# Designing a nanobody against a DUF3016 domain-containing protein

The target is a DUF3016 domain-containing protein from a Gammaproteobacteria bacterium.

Target sequence: MRAIRNGIILVLLLGIAGLAEAKRTEFLVNLENNTILTSSGKPPSIEAVAQAIRAAGASQAYPWTASGGDSGVLQLTTLVRNKHTVVVNVTFDTKTYGIRYASSINMNYKNKAGIGKEIIHPFYNDWVALLKQGIDAELQKL

Starting nanobody (both chains numbered sequentially): QVQLVESGGGLVQPGRSLRLSCAASGYTFSYRVMAWYRQAPGKQRELVASIFSDGKTNYADSVKGRFTISRDNGKNTVYLQMNSLKPEDTAVYYCNVLANPYWGQGTQVTVSS

Structure prediction before any mutation:
């Protein structure tokens, strides 16, 4: 985690958590512009990046099923306890990747009239942060 | 403001056990994923174990079968039971809530003859 974003994330989380009547929500975080770091120090092939993303998703405690990947986009879907569905788009090339919200079921998602004002159950941000850490760990093996 | 305080580290011989504790204040995280990380000198911080709000867990391959993460939501506390410790487990151990960029001071674990 980079310190540059910490103040905004913390303030937003605390502000949302103070709404006693609302369903549990916080600002949705897209994890963009993640640098691909490998043990070799060499850029991996785009096919190796795609496989690392698939492997990371499959290894999560609640696994993510992958589809696509032919055009630098993988769609990952998780279903948690037969109740929560989350779909993300993972975009990638040989240098960077991003994880962005696509859709969900039973995650209290709302788009409050603009970019950066989406809210969602805190589960989303936690599960996606774990997915990112898994992707980084798989990429590190390359 | 979230404050995370790790404790329970120390110097132990290989094959011994330690139990780490992480107390949180200023924030209720019973619905959050909690995790333990470690950082050895000259290495990047790595995820060791995670625990979901429903108690489901996951572990790094290097610690599976030896480490157990647990939580007590009533005490806002997360634990790491570390059994069969090896010299390569030597590191500063940190707990955190996912997506929180602030880190505590950690607790040193040293496994040495």
């Amino acid at each position: 985690m980079r310190a540059i974003r910490n103040g905004i994330i913390l303030v937003l989380l605390l502000g949302i958590a103070g709404l006693a009547e609302a369903k549990r929500t916080e600002f949705l975080v897209n994890l963009e512009n993640n640098t691909i770091l490998t043990s070799s120090g060499k850029p991996p092939s785009i096919e190796a990046v795609a496989q690392a993303i698939r492997a990371a998703g499959a290894s999560q405690a609640y696994p993510w099923t992958a589809s696509g990947g032919d055009s630098g986009v993988l769609q990952l879907t998780t279903l948690v306890r037969n109740k929560h569905t989350v779909v993300v788009n993972v975009t990638f090339d040989t240098k960077t990747y991003g994880i962005r919200y696509a859709s969900s079921i039973n995650m209290n998602y709302k788009n409050k009239a603009g970019i950066g004002k989406e809210i969602i159950h805190p589960f989303y941000n936690d599960w996606v942060a774990l997915l990112k850490q898994g992707i980084d760990a798989e990429l590190q093996k390359l | 403001q979230v404050q995370l305080v790790e404790s329970g580290g120390g110097l132990v011989q290989p094959g011994r056990s330690l139990r780490l504790s992480c107390a949180a204040s200023g924030y209720t995280f019973s619905y959050r994923v909690m995790a333990w990380y470690r950082q050895a000198p000259g290495k990047q911080r790595e995820l060791v174990a995670s625990i979901f709000s429903d108690g489901k867990t996951n572990y790094a391959d290097s610690v599976k079968g030896r480490f157990t993460i647990s939580r007590d939501n009533g005490k806002n506390t997360v634990y790491l039971q570390m059994n069969s410790l090896k010299p390569e487990d030597t590191a500063v151990y940190y707990c955190n809530v996912l997506a929180n960029p602030y880190w505590g001071q950690g607790t040193q674990v040293t496994v040495s003859s």

None of these nanobodies has been made or assayed, so every structure and binding effect is a prediction.

## The CDR loops at the target surface

Q: Binder Y31 in CDR1 rests against target R24 and P122, while Y102 in CDR3 has no lasting contact. What do Y31K and Y102A do?

A: The variant ranks far lower, so the start remains the working design. K31 only grazes target F123, and the nanobody shifts, bringing its L47 to target Q133 and its D61 to target K141. Lysine probably cannot replace a flat ring against proline, though Y102A may contribute.

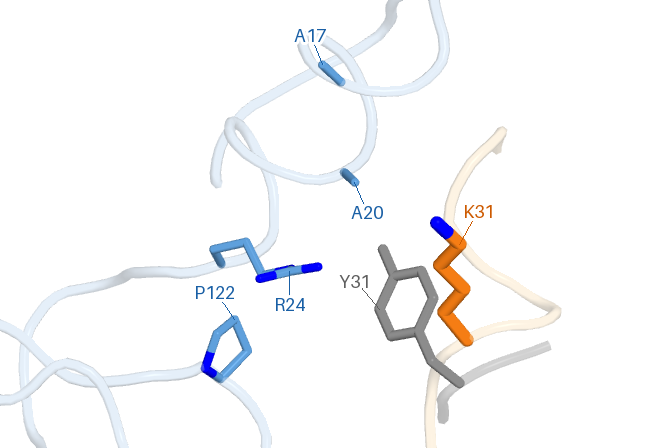
Y31K near target R24 and P122, with the old side chain gray, the new one orange and target residues blue. The close-ups each come from a single predicted structure, whose polar contacts are dashed; the text counts only contacts that most of the models share.

Q: Binder D54 in CDR2 hydrogen-bonds to target Y62 and forms a salt bridge with R81. CDR3's P101 just brushes target N6. How do D54R and P101A fare?

A: Predicted affinity falls sharply, and no reliable binding arrangement emerges. Turning an acid into a base beside target R81 plausibly swaps attraction for repulsion.

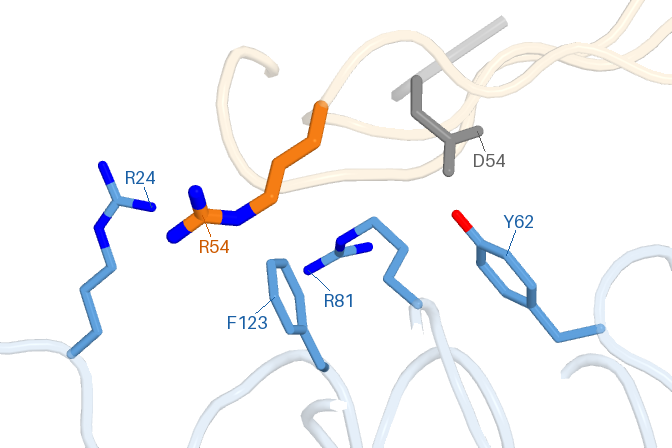
D54R with target Y62 and R81.

Q: Binder F52 in CDR2 lies among target A61, Y62, W127 and L130, and A99 in CDR3 skims target A129. What follows from F52P and A99S?

A: The pair is predicted to be very harmful, leaving the nanobody's placement uncertain. Proline removes a ring from a hydrophobic patch and constrains the backbone, making it the likelier cause.

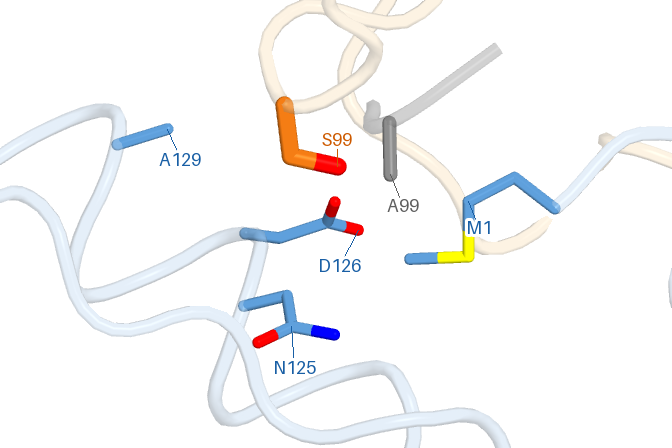
A99S with target N125, D126 and A129.

Q: Binder K56 in CDR2 leans on target A61 and Y62, and P101 has only its faint contact with target N6. What about K56Q with P101L?

A: This variant ranks much lower and yields no dependable model of the complex. Lysine's long chain may suit the tyrosine ring better than glutamine does. Both variants replacing P101 lose their placement, however, so that proline may help shape CDR3.

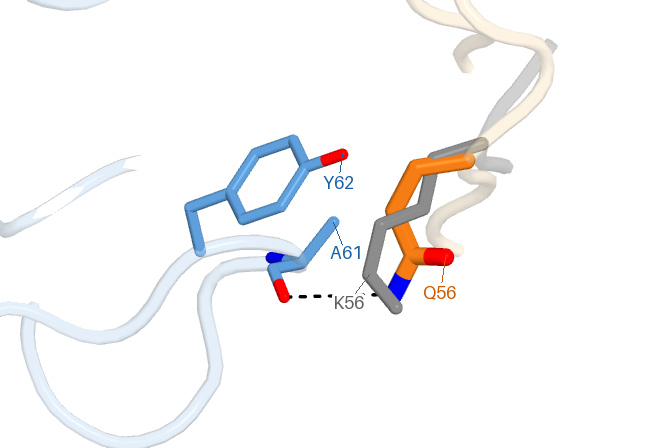
K56Q beside target A61 and Y62.

## Around target L130 and the neighboring loop

Q: Binder S50 lightly touches target L130, and L98 in CDR3 sits against target D126, A129 and L130. What happens with S50L and L98F?

A: Together they are predicted to weaken binding greatly. The complex cannot be modelled with confidence, perhaps because two larger side chains crowd the same stretch of helix.

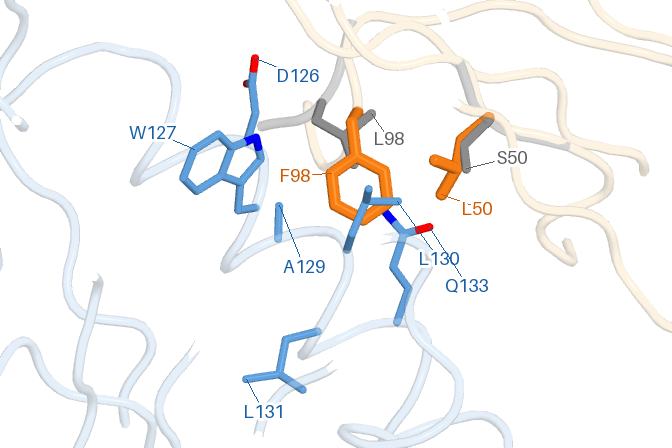
L98F and S50L laid onto the earlier design's pose, near target D126, A129 and L130.

Q: Binder F52 occupies the patch around target W127, and N58 hydrogen-bonds to the backbone of target S59. Where do F52W and N58L lead?

A: Predicted affinity falls a long way. W52 keeps the same four neighbors, but L58 cannot make the hydrogen bond and only skims target S59 and A61. The nanobody moves, with its A99 reaching target N125 and its L98 leaving A129. The larger ring may be forcing that shift.

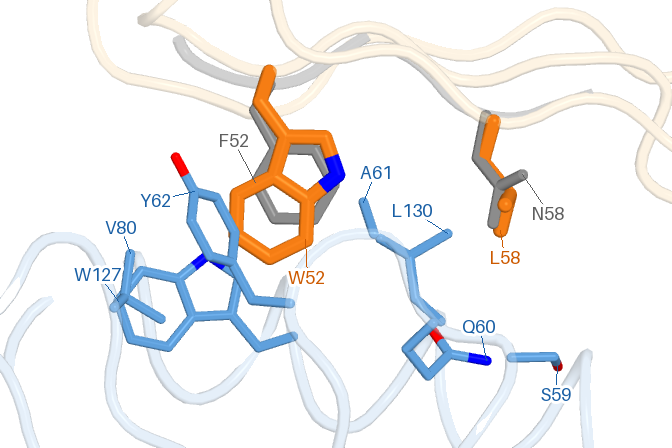
F52W and N58L with target S59, A61, Y62, W127 and L130.

Q: Binder K56 lies along target A61 and Y62, while A99 hardly reaches target A129. What is the effect of K56G and A99V?

A: The variant ranks far below the working design. V99 meets target N125, but G56 has no stable contact, and the displaced nanobody loses the N58 bond to target S59 and the Y27 contact with target L14. Removing the lysine side chain probably loosens this edge of CDR2.

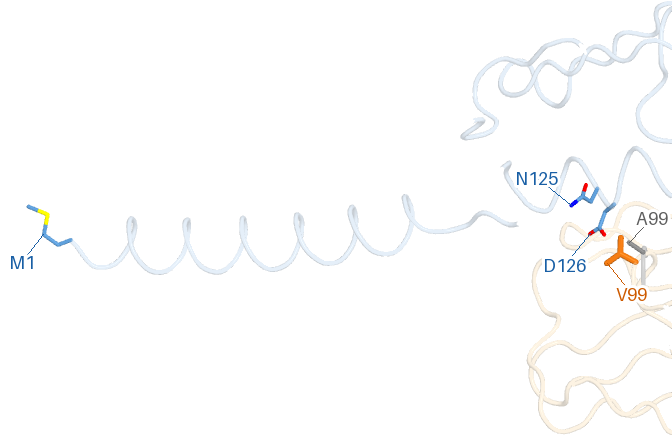
A99V near target N125 and D126.

Q: Binder S53 in CDR2 grazes target F123, and L98 touches target D126, A129 and L130. How do S53G and L98I compare?

A: The variant ranks higher and becomes the working design. I98 keeps all three neighbors, and G53 makes no steady contact. As the nanobody resettles, its Y31 gains target F123, its L47 gains Q133 and its A99 gains N125, while its Y27 leaves L14 and its Y37 leaves Q133. Glycine may ease the CDR2 turn, or isoleucine's early branch may fit the helix better; the credit cannot be divided.

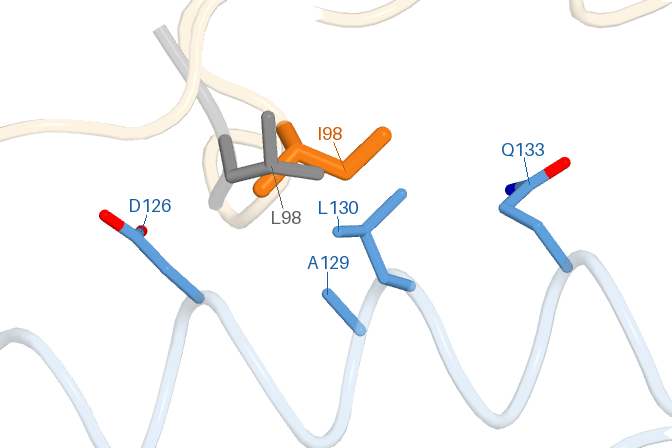
L98I against target D126, A129, L130 and Q133.

## CDR1 and CDR3 near target D126

Q: Binder Y27 in CDR1 now only brushes target L10, and I98 sits on the helix at target D126, A129 and L130. What do Y27R and I98F bring?

A: They are predicted to weaken binding. R27 finds no regular partner, and F98 trades target L130 for Q133. The pose shifts, undoing the new contacts of binder L47 and A99. A phenyl ring may be too bulky to settle beside target L130.

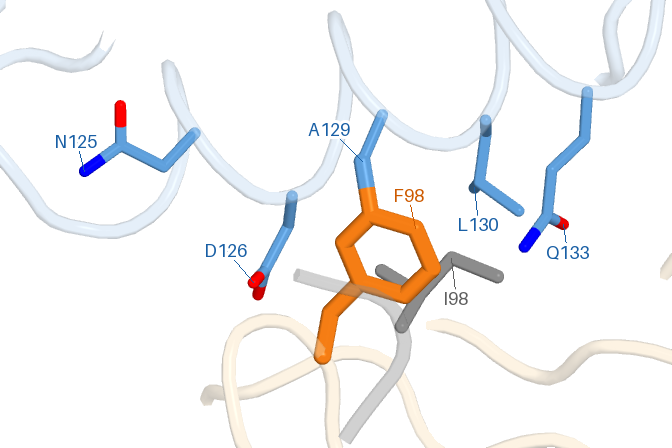
I98F with target D126, A129, L130 and Q133.

Q: Binder R32 in CDR1 forms salt bridges with target E26 and D126 and rests on P122, while Y27 skims target L10. What comes of Y27L and R32K?

A: Predicted affinity falls. L27 has no lasting contact, and K32 bridges only to target D126. In the altered pose binder Y37 regains target Q133, but binder L47, D54 and I98 each lose a contact. Arginine's broad charged group probably spans two acids in a way lysine cannot.

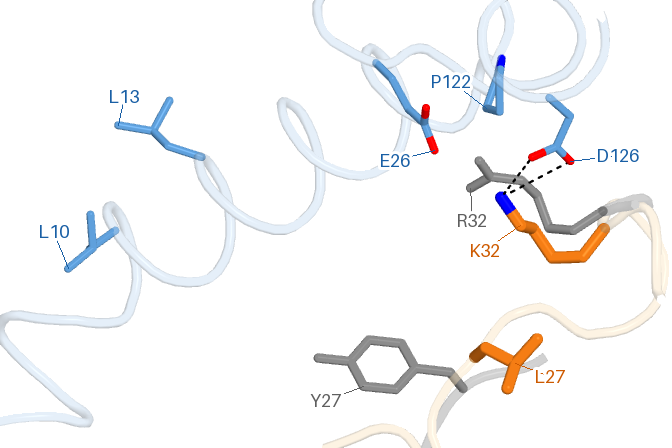
R32K and Y27L with target L10, E26, P122 and D126.

Q: Binder I98 contacts target D126, A129 and L130, and A99 contacts target N125 and D126. How does the design respond to I98Y and A99L?

A: It ranks lower. The nanobody shifts, Y98 moves off target L130 to lie on N125 and D126, and L99 reaches target V29, L31 and A129. The added bulk seems to pull CDR3 out of its seat despite the new hydrophobic contacts.

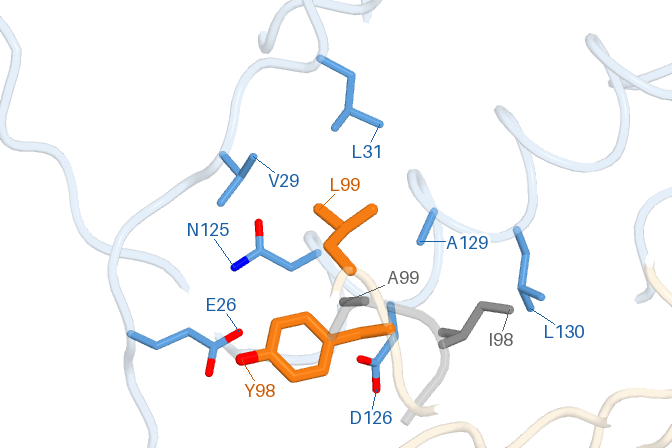
I98Y and A99L with target V29, L31, N125, D126 and A129.

Q: Binder R32 links target E26 and D126, and Y102 now lies against target R5, with a backbone hydrogen bond to it. What do R32G and Y102N do?

A: These changes are predicted to be severely harmful. Both salt bridges vanish and N102 loses target R5. As the pose moves, binder Y31 leaves target P122 and binder D54 stops packing on Y62. The fall is larger than in the R32K variant, which fits a need for positive charge here, although neither change is tested alone.

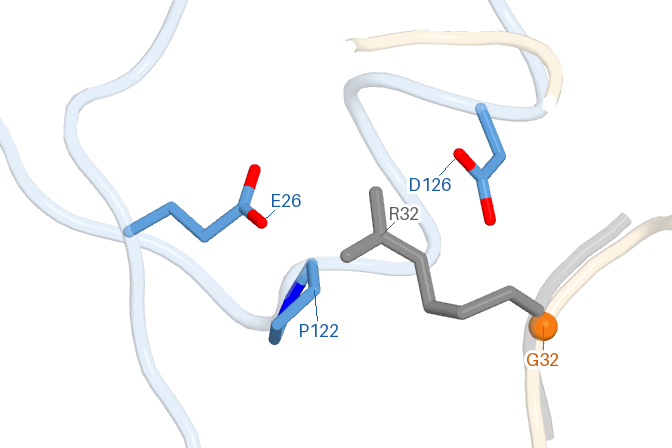
R32G with target E26, P122 and D126.

Q: Binder I98 still covers target D126, A129 and L130, with A99 beside target N125 and D126. What is the result of I98V and A99S?

A: Predicted affinity rises, and this is the new working design. V98 keeps target D126 and L130 and adds a backbone hydrogen bond to Q133. S99 keeps both neighbors and hydrogen-bonds to target D126. Binder Y37 recovers its bond to target Q133 as binder L47 lets go. The smaller valine may let these polar groups meet. The result also points to F52P as the problem when A99S appeared earlier.

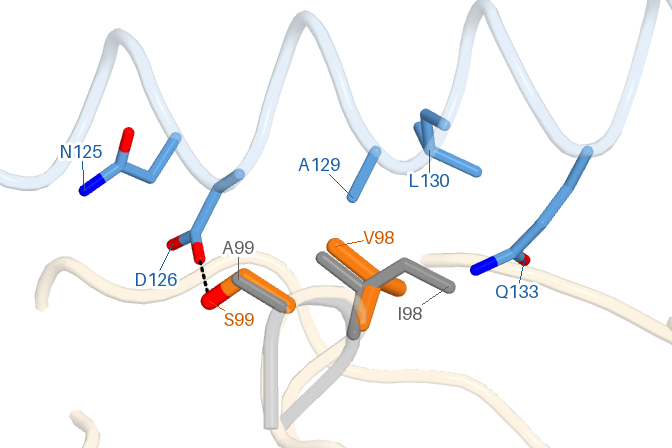
I98V and A99S with target N125, D126, L130 and Q133.

## The CDR2 edge and the base of CDR3

Q: Binder T57 in CDR2 grazes target A61, and N58 bonds to the backbone of target S59. What about T57L and N58G?

A: The pair is predicted to be harmless but brings no gain, so the working design stays. L57 still only grazes target A61, G58 loses the bond, and binder S50 loses its contact with target L130. The N58 bond looks dispensable here, which suggests that its loss alone does not explain the earlier fall with F52W and N58L.

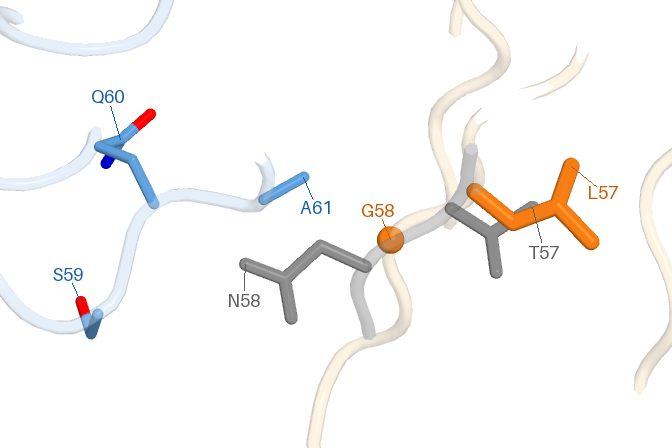
N58G and T57L beside target S59, Q60 and A61.

Q: Binder V98 touches target D126 and L130 and bonds to Q133, while S99 bonds to target D126. What happens when V98L and S99A restore the starting residues?

A: The variant ranks lower, even with G53 retained. L98 regains target A129 but lacks the Q133 bond, and A99 has no steady contact. Binder S50 and D54 also stop packing on target L130 and Y62, respectively. This supports valine and serine as a pair without separating their roles.

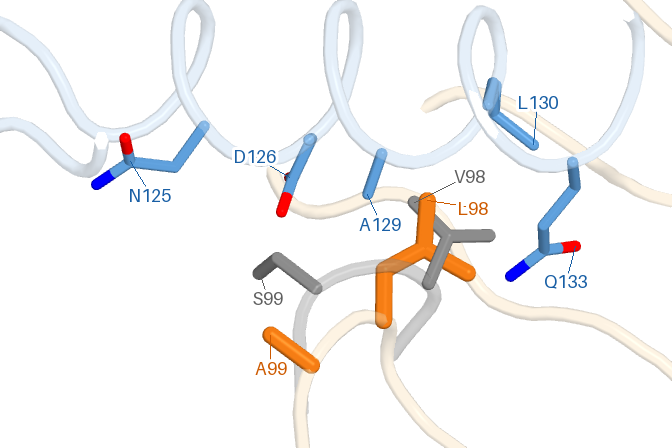
V98L and S99A with target D126, A129, L130 and Q133.

Q: Binder K56 rests on target A61 and Y62, and V97 in CDR3 just reaches target D126. How do K56Y and V97R turn out?

A: They are predicted to weaken binding and are not kept. Y56 has the same neighbors, and R97 forms no salt bridge despite the nearby acid. Binder L47 and N58 gain contacts, but binder Y31 loses target F123, S50 loses L130, and Y37 loses its bond to Q133. The contacts do not reveal which change is responsible.

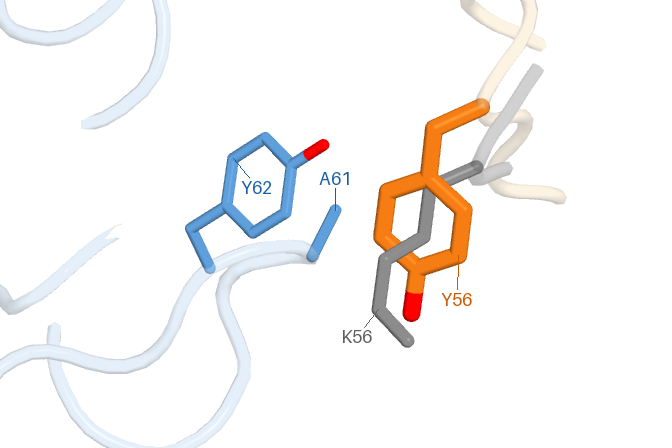
K56Y against target A61 and Y62.

## What the target wants from a binder

The best design carries S53G, L98V and A99S. It ranks far higher than the start, and its interface is modelled with confidence.

Final sequence: QVQLVESGGGLVQPGRSLRLSCAASGYTFSYRVMAWYRQAPGKQRELVASIFGDGKTNYADSVKGRFTISRDNGKNTVYLQMNSLKPEDTAVYYCNVVSNPYWGQGTQVTVSS

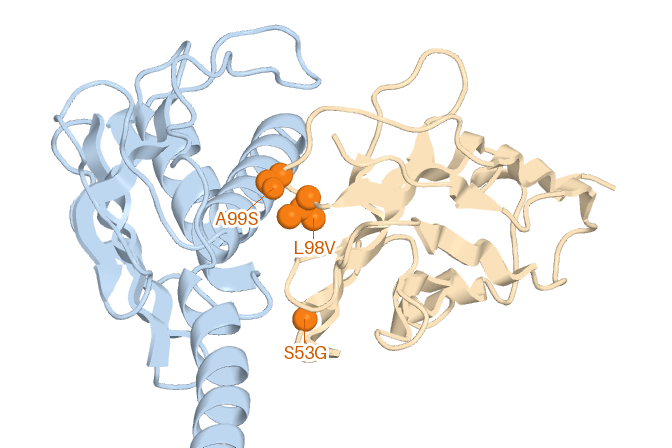
The whole final complex, with the target pale blue, the binder pale orange and side chains that differ from the start as orange spheres.

The predictions favor a binder built around target D126 and L130. Binder R32 pairs with both target E26 and D126, while the V33 backbone and S99 hydroxyl also bond to D126. A compact, branched side chain at binder 98 sits on target L130, and framework Y37 hydrogen-bonds to target Q133.

On either side, they favor an aromatic ring at binder 31 against target P122 and F123, phenylalanine at 52 among target Y62, W127 and L130, an acid at 54 facing target R81, and lysine at 56 along target Y62. Glycine is carried at binder 53, while 57 and 58 appear more tolerant.

The predictions disfavor aromatic bulk at binder 98, larger hydrophobic side chains at 99, shortening R32, reversing the charge at 54, and replacing F52 or P101. Since every variant pairs two changes, each single-position preference remains an inference.